Researcher: The target is a 4'-phosphopantetheinyl transferase domain-containing protein from Enterococcus: MLHQVINILKEQTGIETTEKDWGFESVTAEREELDPAIIQISKTELPSLVMTHLFVYVDQELGKDYVVYFLTDINSEHEFTRGLLIEGKLQWDLNGGSHD

The starting antibody Fv, numbered sequentially along each chain, is: VH: DVQLQESGPSLVKPSQTLSLTCSVTGDGFGWWTNSWIRKFPGNRLEYMGYVNVWIAQSYNPSLKSRISITRDTSKNQYYLDLNSVTTEDTATYYCANAHGSYWGQGTLVTVSA VL: DIVLTQSPATLSVTPGNSVSLSCRASQSHQVEEHWYQQKSHESPRLLIKYDYVNHSGIPSRFRGRGRGTRFRLSINSVETEDFGMYFCQQRHGYWGTFGGGTKLEIK

In silico complex, binder last:
């Protein structure tokens, strides 16, 4: 998963990072707790509980936050969606592609 | 090494808003997730809420109508606002990361006329 | 709504003996249990995450176990620094319920 995160950031922004640049957290969430402005997949396509994976890189010189997220099944490695946020704004997701 | 520290008033009057700040310093995981937990007199712990400010937030249903957790990324700070407090909100308030692996030292808030 | 019942409320033990603390959930739909220790005048300290995984730096004498609605924290050969409060937490989504705690005290 972390190699994908590094690649997503590079592909979308041109920024190169290494594993030590990223923080990581995974927690379960009820689908109703997900922010619909960010998570574009329909809640009817999700089980009642999902696993959220959050990878965060903070560029110390610019003070910008880069976040790559994944939503997966709690009982398997099945992935529902993923996306990239810059400064809290959705830039790209797997279901909708690039966002203006 | 991540450090969290709560700050804010120690005394709040009933019906006012309790506002607390969680300041995050150091290296490592912990500045993008924040949760608040309070300890009542008698050692009962209550999970108040969690924010992952980009994709999810969740609040204890008993507090949902009057709680807010927000973030200022430029200051590495998270803010708890609890509206319309009563004496039953008297507790020691802690901030922590989502998994509970880092905790602040706690701050006692007394709600009294 | 999930209720966690911890028992006993107080457990007196002589250092060197082993103990087991109980936490029972009212529902079996939780995805993770955490255990915390809190000593007087200190913040809670994470001991066990995901039912049975020791948090970094936690001695192997602490062990979590659980199945269904029944969870236990074992402390093998209790040491003097182990006395204090112990809380279980069941997490569902991003927020979780705490048990009422067990006080571990010197006999």
């Amino acid at each position: 998963m972390l190699h994908q995160v590094i690649n997503i950031l590079k592909e979308q922004t041109g920024i190169e990072t290494t594993e030590k640049d990223w923080g990581f957290e995974s927690v379960t969430a009820e689908r109703e707790e997900l922010d619909p402005a960010i998570i574009q997949i329909s809640k009817t396509e999700l089980p009642s509980l999902v696993m959220t994976h959050l990878f965060v890189y903070v560029d110390q010189e610019l003070g910008k936050d880069y976040v790559v997220y994944f939503l997966t099944d709690i009982n398997s490695e099945h992935e529902f969606t993923r996306g990239l946020l810059i400064e809290g704004k959705l830039q790209w997701d797997l279901n909708g592609g690039s966002h203006d | 090494d991540v450090q969290l520290q709560e700050s804010g008033p120690s005394l709040v009057k009933p019906s006012q808003t309790l506002s607390l700040t969680c300041s995050v310093t150091g290296d490592g995981f912990g500045w993008w997730t924040n949760s608040w937990i309070r300890k009542f007199p008698g050692n009962r712990l209550e999970y108040m809420g969690y924010v992952n400010v980009w994709i999810a937030q969740s609040y204890n249903p008993s507090l949902k109508s009057r709680i807010s957790i927000t973030r200022d990324t430029s200051k590495n700070q998270y803010y708890l606002d609890l509206n319309s407090v009563t004496t039953e909100d008297t507790a020691t308030y802690y901030c922590a990361n989502a998994h509970g692996s880092y905790w602040g030292q706690g701050t006692l808030v007394t709600v009294s006329a | 709504d999930i209720v966690l019942t911890q028992s006993p409320a107080t457990l007196s033990v002589t250092p060197g003996n082993s103990v087991s603390l109980s936490c029972r959930a009212s529902q079996s739909h939780q995805v993770e249990e955490h255990w915390y220790q809190q000593k007087s005048h200190e913040s809670p300290r994470l001991l066990i995450k995901y039912d049975y995984v020791n948090h970094s730096g936690i001695p192997s004498r602490f062990r979590g176990r659980g199945r269904g609605t029944r969870f236990r924290l074992s402390i093998n050969s209790v040491e003097t620094e182990d006395f204090g409060m112990y809380f279980c937490q069941q997490r569902h989504g991003y927020w979780g319920t705490f048990g009422g705690g067990t006080k571990l005290e010197i006999k």

Modeller: Every effect described here rests on how a predicted interface is rated, so structures and outcomes alike are computed rather than measured.

Researcher: What does VH Thr33Ile + VH Ser58Asp + VL Gly93Phe do?

Modeller: It ranks lower than the starting design, which remains the current lead. Neither can be placed reliably on the target, so contacts cannot explain the drop.

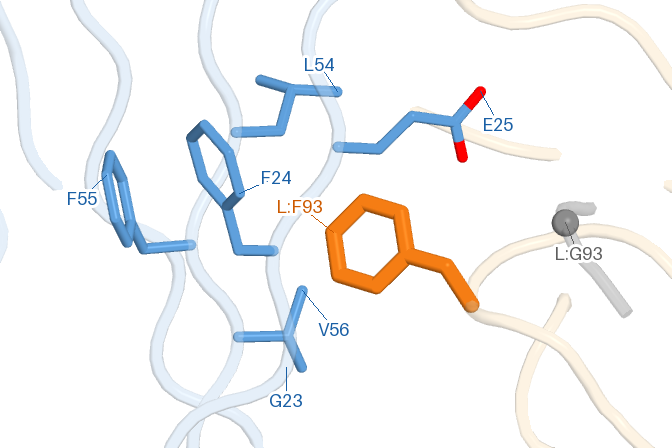
VL Gly93Phe near target Phe24, Glu25 and Leu54, with the old binder overlaid on the new pose, the old side chain gray, the new one orange and target residues blue. Only one of the repeated predictions is pictured each time, with dashes for its possible hydrogen bonds; the text follows the consensus of the predictions, so the two can differ.

Researcher: And VH Phe29Leu + VH Gln57Pro + VH Ser58Lys?

Modeller: This mutant ranks about level with the start and is not kept. Its position on the target is still uncertain.

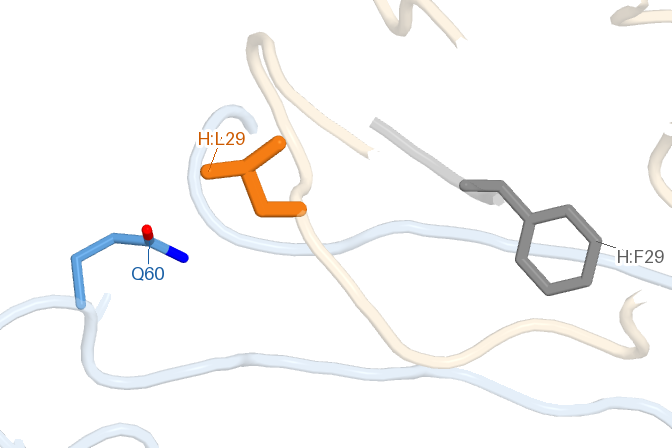
VH Phe29Leu near target Gln60, with the old binder overlaid on the new pose.

Researcher: What about VH Trp32Phe + VH Thr33Lys + VH Ala56Ile?

Modeller: It is a poorer predicted binder than the start, again without dependable contacts to interpret.

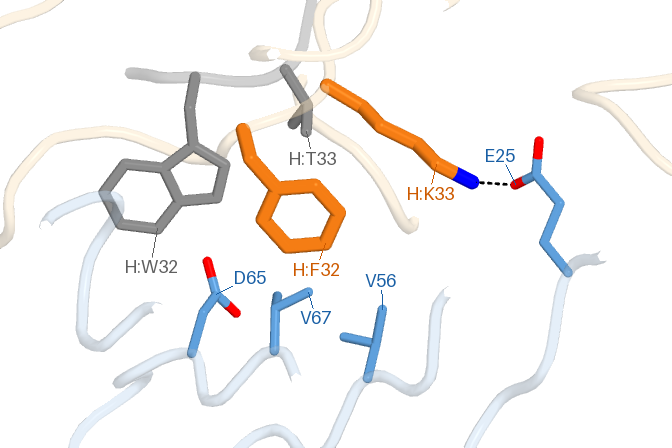
VH Trp32Phe + VH Thr33Lys near target Glu25, Val56 and Asp65, with the old binder overlaid on the new pose.

Researcher: How does VH Trp32Arg + VH His99Tyr + VL His92Arg fare?

Modeller: The ranking is essentially unchanged, and no clear binding mode emerges. The start remains the current lead.

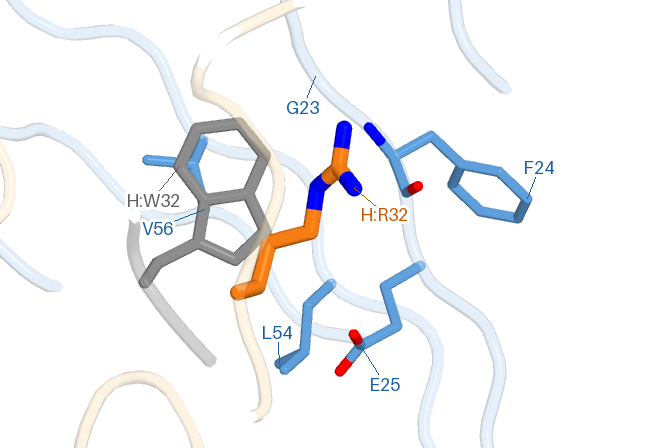
VH Trp32Arg near target Phe24, Glu25, Leu54 and Val56.

Researcher: And VH Trp32Leu + VH Val53Tyr + VL Tyr94Ser?

Modeller: It ranks higher and becomes the current lead. A defined interface now appears. VH Leu32 rests against target Phe24, Glu25, Leu54 and Val56, a largely hydrophobic patch. VH Tyr53 lies against target Leu54, Asp65 and Val67 and hydrogen-bonds to Asp65, a mixed surface that plausibly suits a ring tipped with a hydroxyl. VL Ser94 hydrogen-bonds to target Glu33 through both backbone and side chain. The edits arrive together, so none earns sole credit.

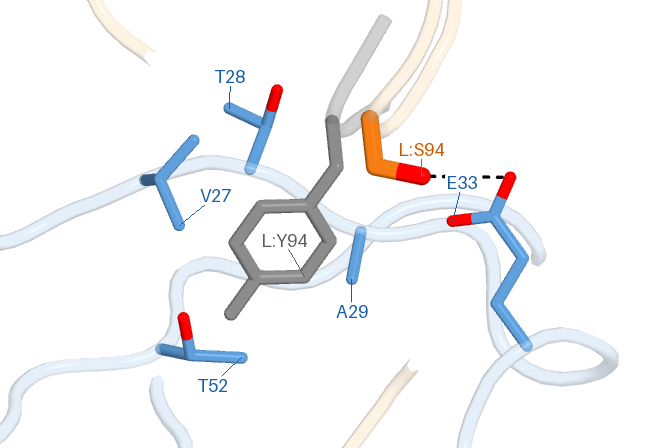
VL Tyr94Ser near target Thr28, Ala29 and Glu33.

Researcher: From there, what does VH Thr33Lys + VH Tyr53Asn + VH His99Tyr do?

Modeller: It comes out far behind in the prediction and loses the defined pose. In the current lead, VH Thr33 hydrogen-bonds to target Glu25, while VH His99 touches that glutamate and bonds to the backbone of target Ser26. Lysine may be too long there despite its complementary charge, and asparagine lacks the broad ring of VH Tyr53.

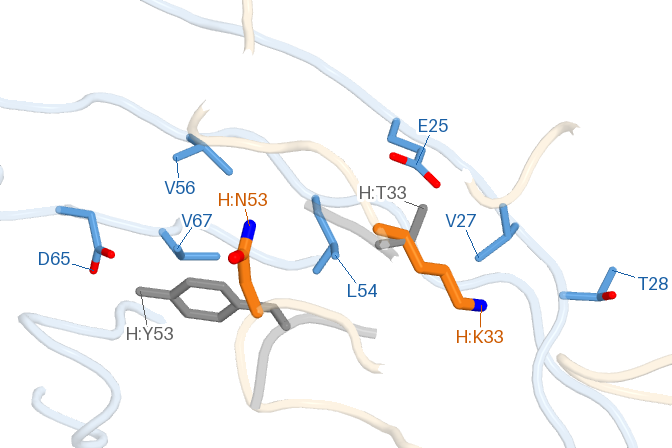
VH Tyr53Asn + VH Thr33Lys near target Glu25, Leu54, Asp65 and Val67.

Researcher: What about VH Tyr53Leu + VH Ile55Thr + VH Ala56Gly?

Modeller: It is expected to be a weaker binder, and its placement is unreliable. In the current lead, VH Ile55 nestles among target Ile39, Thr52, Leu54 and Tyr69, and VH Ala56 touches target Glu33 and Leu34. Threonine and glycine offer less nonpolar surface, while leucine cannot reproduce the tyrosine's hydrogen bond. Any of these could matter.

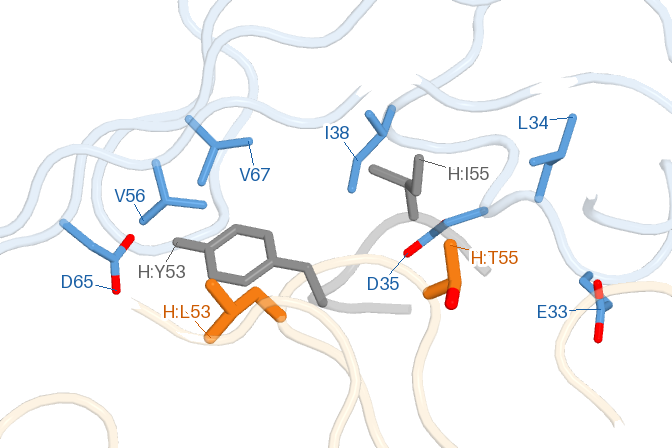
VH Ile55Thr + VH Tyr53Leu near target Asp35, Ile38, Asp65 and Val67.

Researcher: And VL Arg91Glu + VL Gly93Tyr + VL Ser94Lys, all in CDR-L3?

Modeller: This mutant ranks lower. VL Tyr93 meets target Leu49 and VL Lys94 meets target Glu30, but their predecessors' hydrogen bonds to target Thr28 and Glu33 disappear. VL Glu91 only grazes target Thr28, where the arginine had no consistent partner. The new packing seems not to repay the lost bonds.

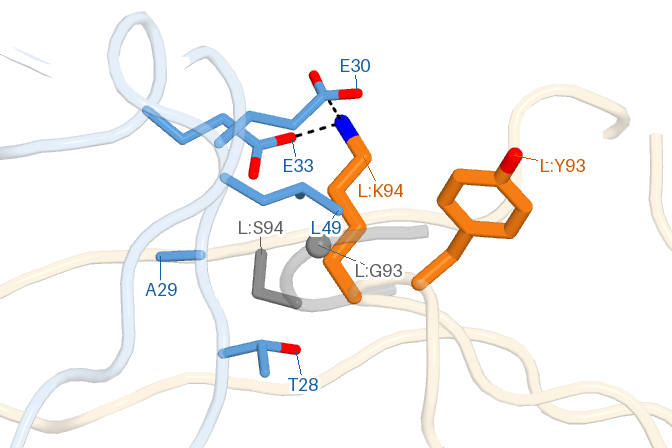
VL Ser94Lys + VL Gly93Tyr near target Thr28, Glu30, Glu33 and Leu49.

Researcher: How does VH Phe29Lys + VH Ala98Leu + VL His92Arg compare?

Modeller: It ranks about the same, so the current lead stays. VH Lys29 retains the phenylalanine's contacts with target Trp22 and Gly23 and adds a hydrogen bond to the backbone of target Lys20. VH Leu98 touches target Val27, as alanine does. VL Arg92 turns a hydrogen bond with target Glu30 into a salt bridge and also reaches target Ser48 and Leu49. The contacts do not explain why these additions bring no gain.

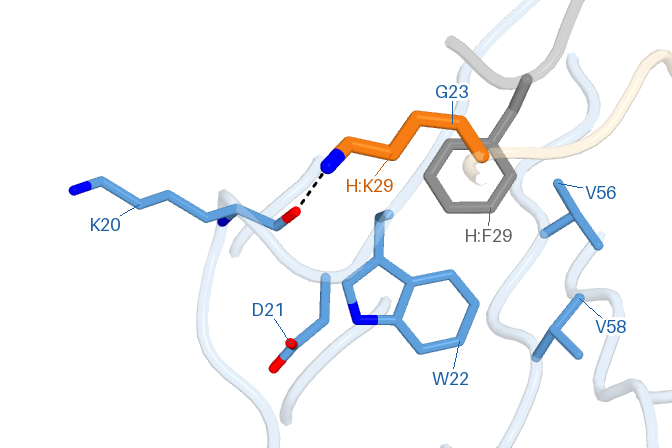
VH Phe29Lys near target Lys20, Trp22 and Gly23.

Researcher: What about VH Phe29Ile + VL Glu32Arg + VL Gly93Leu?

Modeller: It is a poorer predicted binder, with no trustworthy pose. The edits replace the VH Phe29 ring beside target Trp22 and alter two neighbours of target Thr28: VL Glu32, which brushes it, and VL Gly93, whose backbone bonds to it. Crowding there is one possible cause.

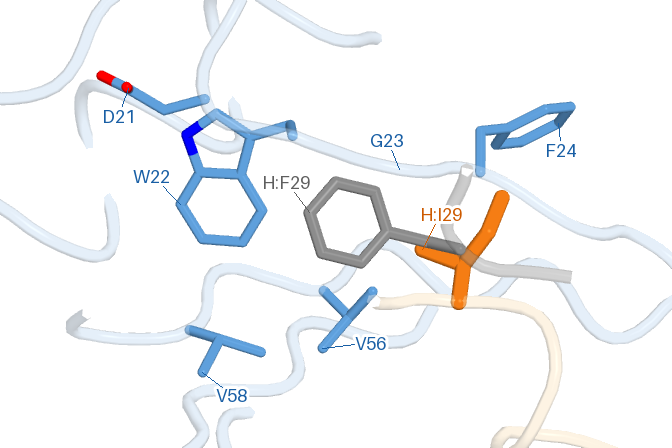
VH Phe29Ile near target Asp21, Trp22 and Gly23.

Researcher: And VH Thr33Lys + VH Ala56His + VL Arg91Trp?

Modeller: It ranks far lower and no longer settles clearly on the target. VL Arg91 has no stable target contact in the current lead, but lysine again replaces the threonine bonded to target Glu25, and histidine may be too bulky beside target Glu33 and Leu34.

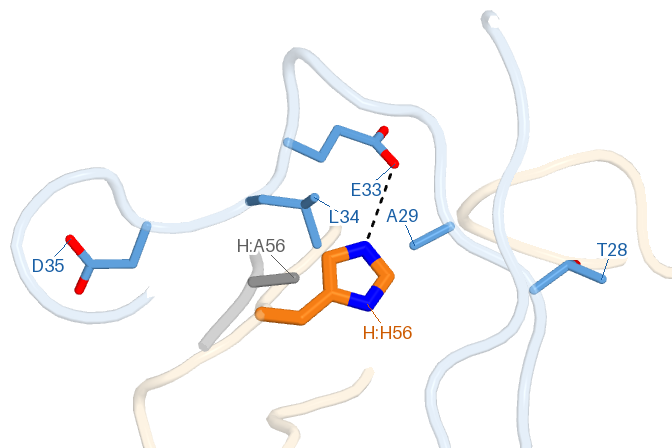
VH Ala56His near target Glu33, Leu34 and Asp35.

Researcher: What does VH Phe29Lys + VH Gln57Lys + VL His92Arg do?

Modeller: It comes out ahead in the prediction, and all three edits carry forward. VH Lys29 stays against target Trp22 and Gly23. VL Arg92 again forms a salt bridge with target Glu30, bonds to Ser48 and touches Leu49. VH Lys57 keeps the glutamine's backbone pairing with target Glu33. The earlier mutant that ranks level has VH Ala98Leu in place of VH Gln57Lys, so perhaps the extra positive charge suits this acidic stretch, or that leucine cancels a benefit from the shared edits.

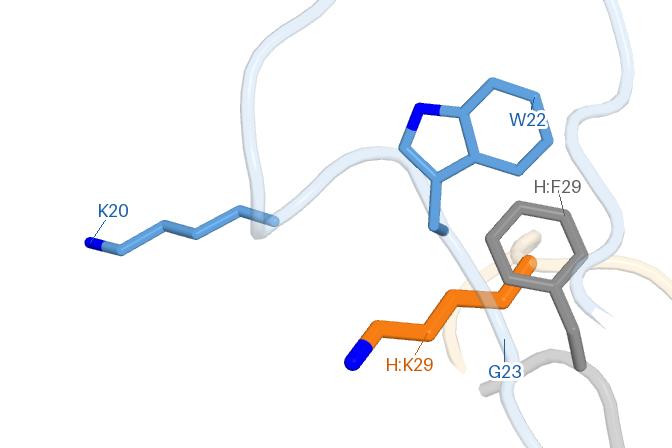
VH Phe29Lys near target Lys20, Trp22 and Gly23, with the old binder overlaid on the new pose.

Researcher: How about VH Leu32Ser + VH Tyr53Thr + VH Ile55Leu?

Modeller: It is expected to be a weaker binder than the current lead. VH Ser32 bonds to target Glu25 and touches Leu54 but gives up Phe24 and Val56. VH Thr53 loses the bond to target Asp65 and scarcely reaches Val56 and Val67. VH Leu55 preserves the backbone pairing with target Asp35 and much of the hydrophobic contact, so the two smaller residues are likelier causes.

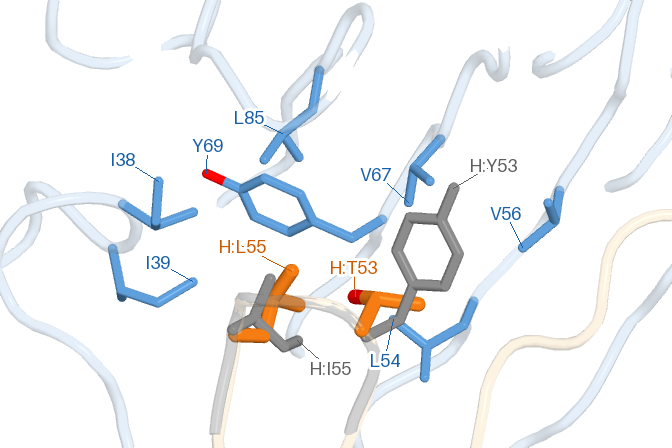
VH Ile55Leu + VH Tyr53Thr near target Ile39, Leu54, Val67 and Tyr69.

Researcher: And VH Trp31Leu + VH Ser58Gly + VL Trp95Arg?

Modeller: It is a far better predicted binder and becomes the current lead. Where VL Trp95 only skims target Glu33, arginine forms a salt bridge with target Glu30. VH Gly58 gives up the serine's hydrogen bond to target Glu33, and VH position 31 stays peripheral. Elsewhere, VH Tyr53 gains contact with target Leu85 and a bond to the backbone of Gly88. The new charge pair is a plausible contributor, though no mutant isolates it.

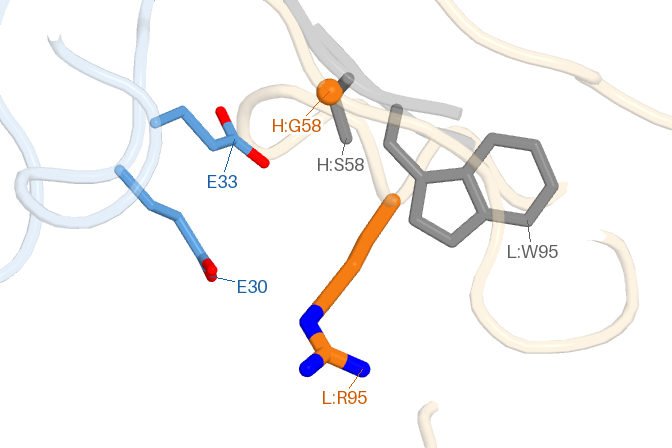
VH Ser58Gly + VL Trp95Arg near target Glu30 and Glu33.

Researcher: What about VH Leu32Phe + VH Gly100Asn + VL Gly93Ile?

Modeller: It comes out behind in the prediction. VH Phe32 touches more of the target strand from Gly23 to Glu25 than leucine does, and VH position 100 still has no consistent partner. VL Ile93 trades the backbone bond to target Thr28 for contact with Glu30 and Leu49, while VH Tyr53 loses its bond to target Gly88. The added bulk may shift the fit unfavorably.

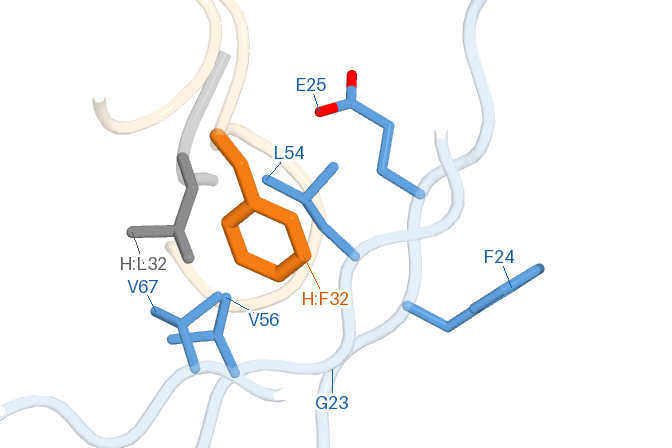
VH Leu32Phe near target Phe24, Glu25, Leu54 and Val56.

Researcher: And VH Gly28Thr + VL Gln30Ser + VL Arg91Ala?

Modeller: This mutant ranks lower. In the current lead, VL Arg91 now hydrogen-bonds to the backbone and side chain of target Thr28, VL Gln30 touches target Ile74, and VH Gly28 brushes target Val58 and Gln60. None of the replacements holds a stable target contact, probably because, in VL at least, they are too short.

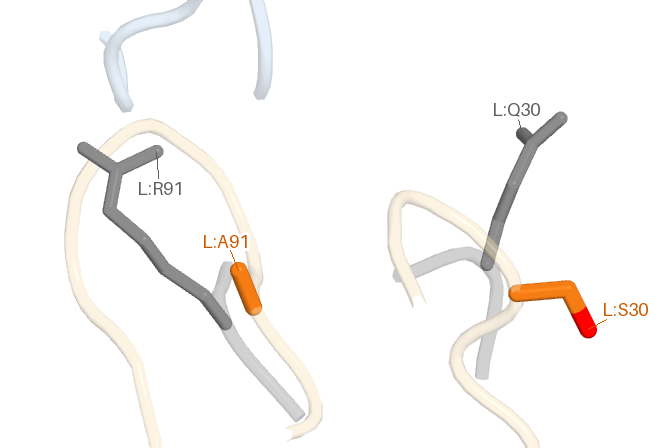
VL Gln30Ser + VL Arg91Ala, with the old binder overlaid on the new pose and no target residue close enough to draw.

Researcher: Which design is best overall?

Modeller: The current lead, which ranks far higher than the start. It carries VH Phe29Lys + Trp31Leu + Trp32Leu + Val53Tyr + Gln57Lys + Ser58Gly and VL His92Arg + Tyr94Ser + Trp95Arg.

Its sequence is: VH: DVQLQESGPSLVKPSQTLSLTCSVTGDGKGLLTNSWIRKFPGNRLEYMGYVNYWIAKGYNPSLKSRISITRDTSKNQYYLDLNSVTTEDTATYYCANAHGSYWGQGTLVTVSA VL: DIVLTQSPATLSVTPGNSVSLSCRASQSHQVEEHWYQQKSHESPRLLIKYDYVNHSGIPSRFRGRGRGTRFRLSINSVETEDFGMYFCQQRRGSRGTFGGGTKLEIK

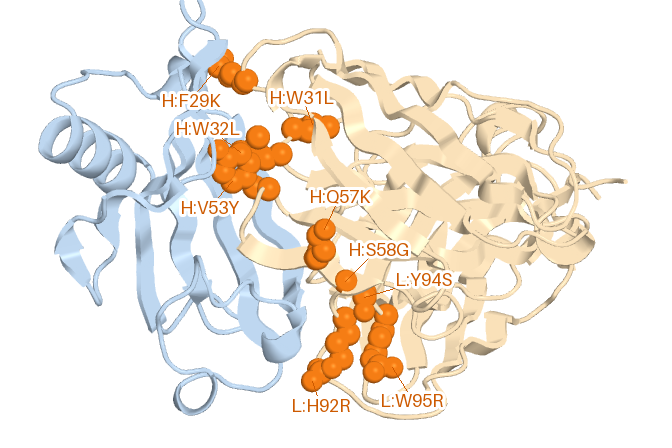
The final complex, with the target pale blue, the binder pale orange and side chains that differ from the start as orange spheres.

Researcher: What does this target want from a binder?

Modeller: The predictions favor hydrophobic packing around target Leu54, supplied by a medium-sized VH Leu32, a branched VH Ile55 and an aromatic VH Tyr53 that also bonds to target Asp65. The backbones of VH Ile55 and Lys57 pair with target Asp35 and Glu33.

They also favor polar partners for the target's acids: VL Arg92 and Arg95 for target Glu30, and the small hydroxyls of VH Thr33 and VL Ser94 for target Glu25 and Glu33. Target Thr28 is met by VL Glu32, the long VL Arg91 and the backbone of VL Gly93.

They argue against enlarging VL Gly93, putting lysine or isoleucine at VH position 33, and replacing VH Tyr53, VH Ile55 or VL Arg91. Every mutant with such an edit ranks lower, though each carries other edits too, so these preferences remain inferences.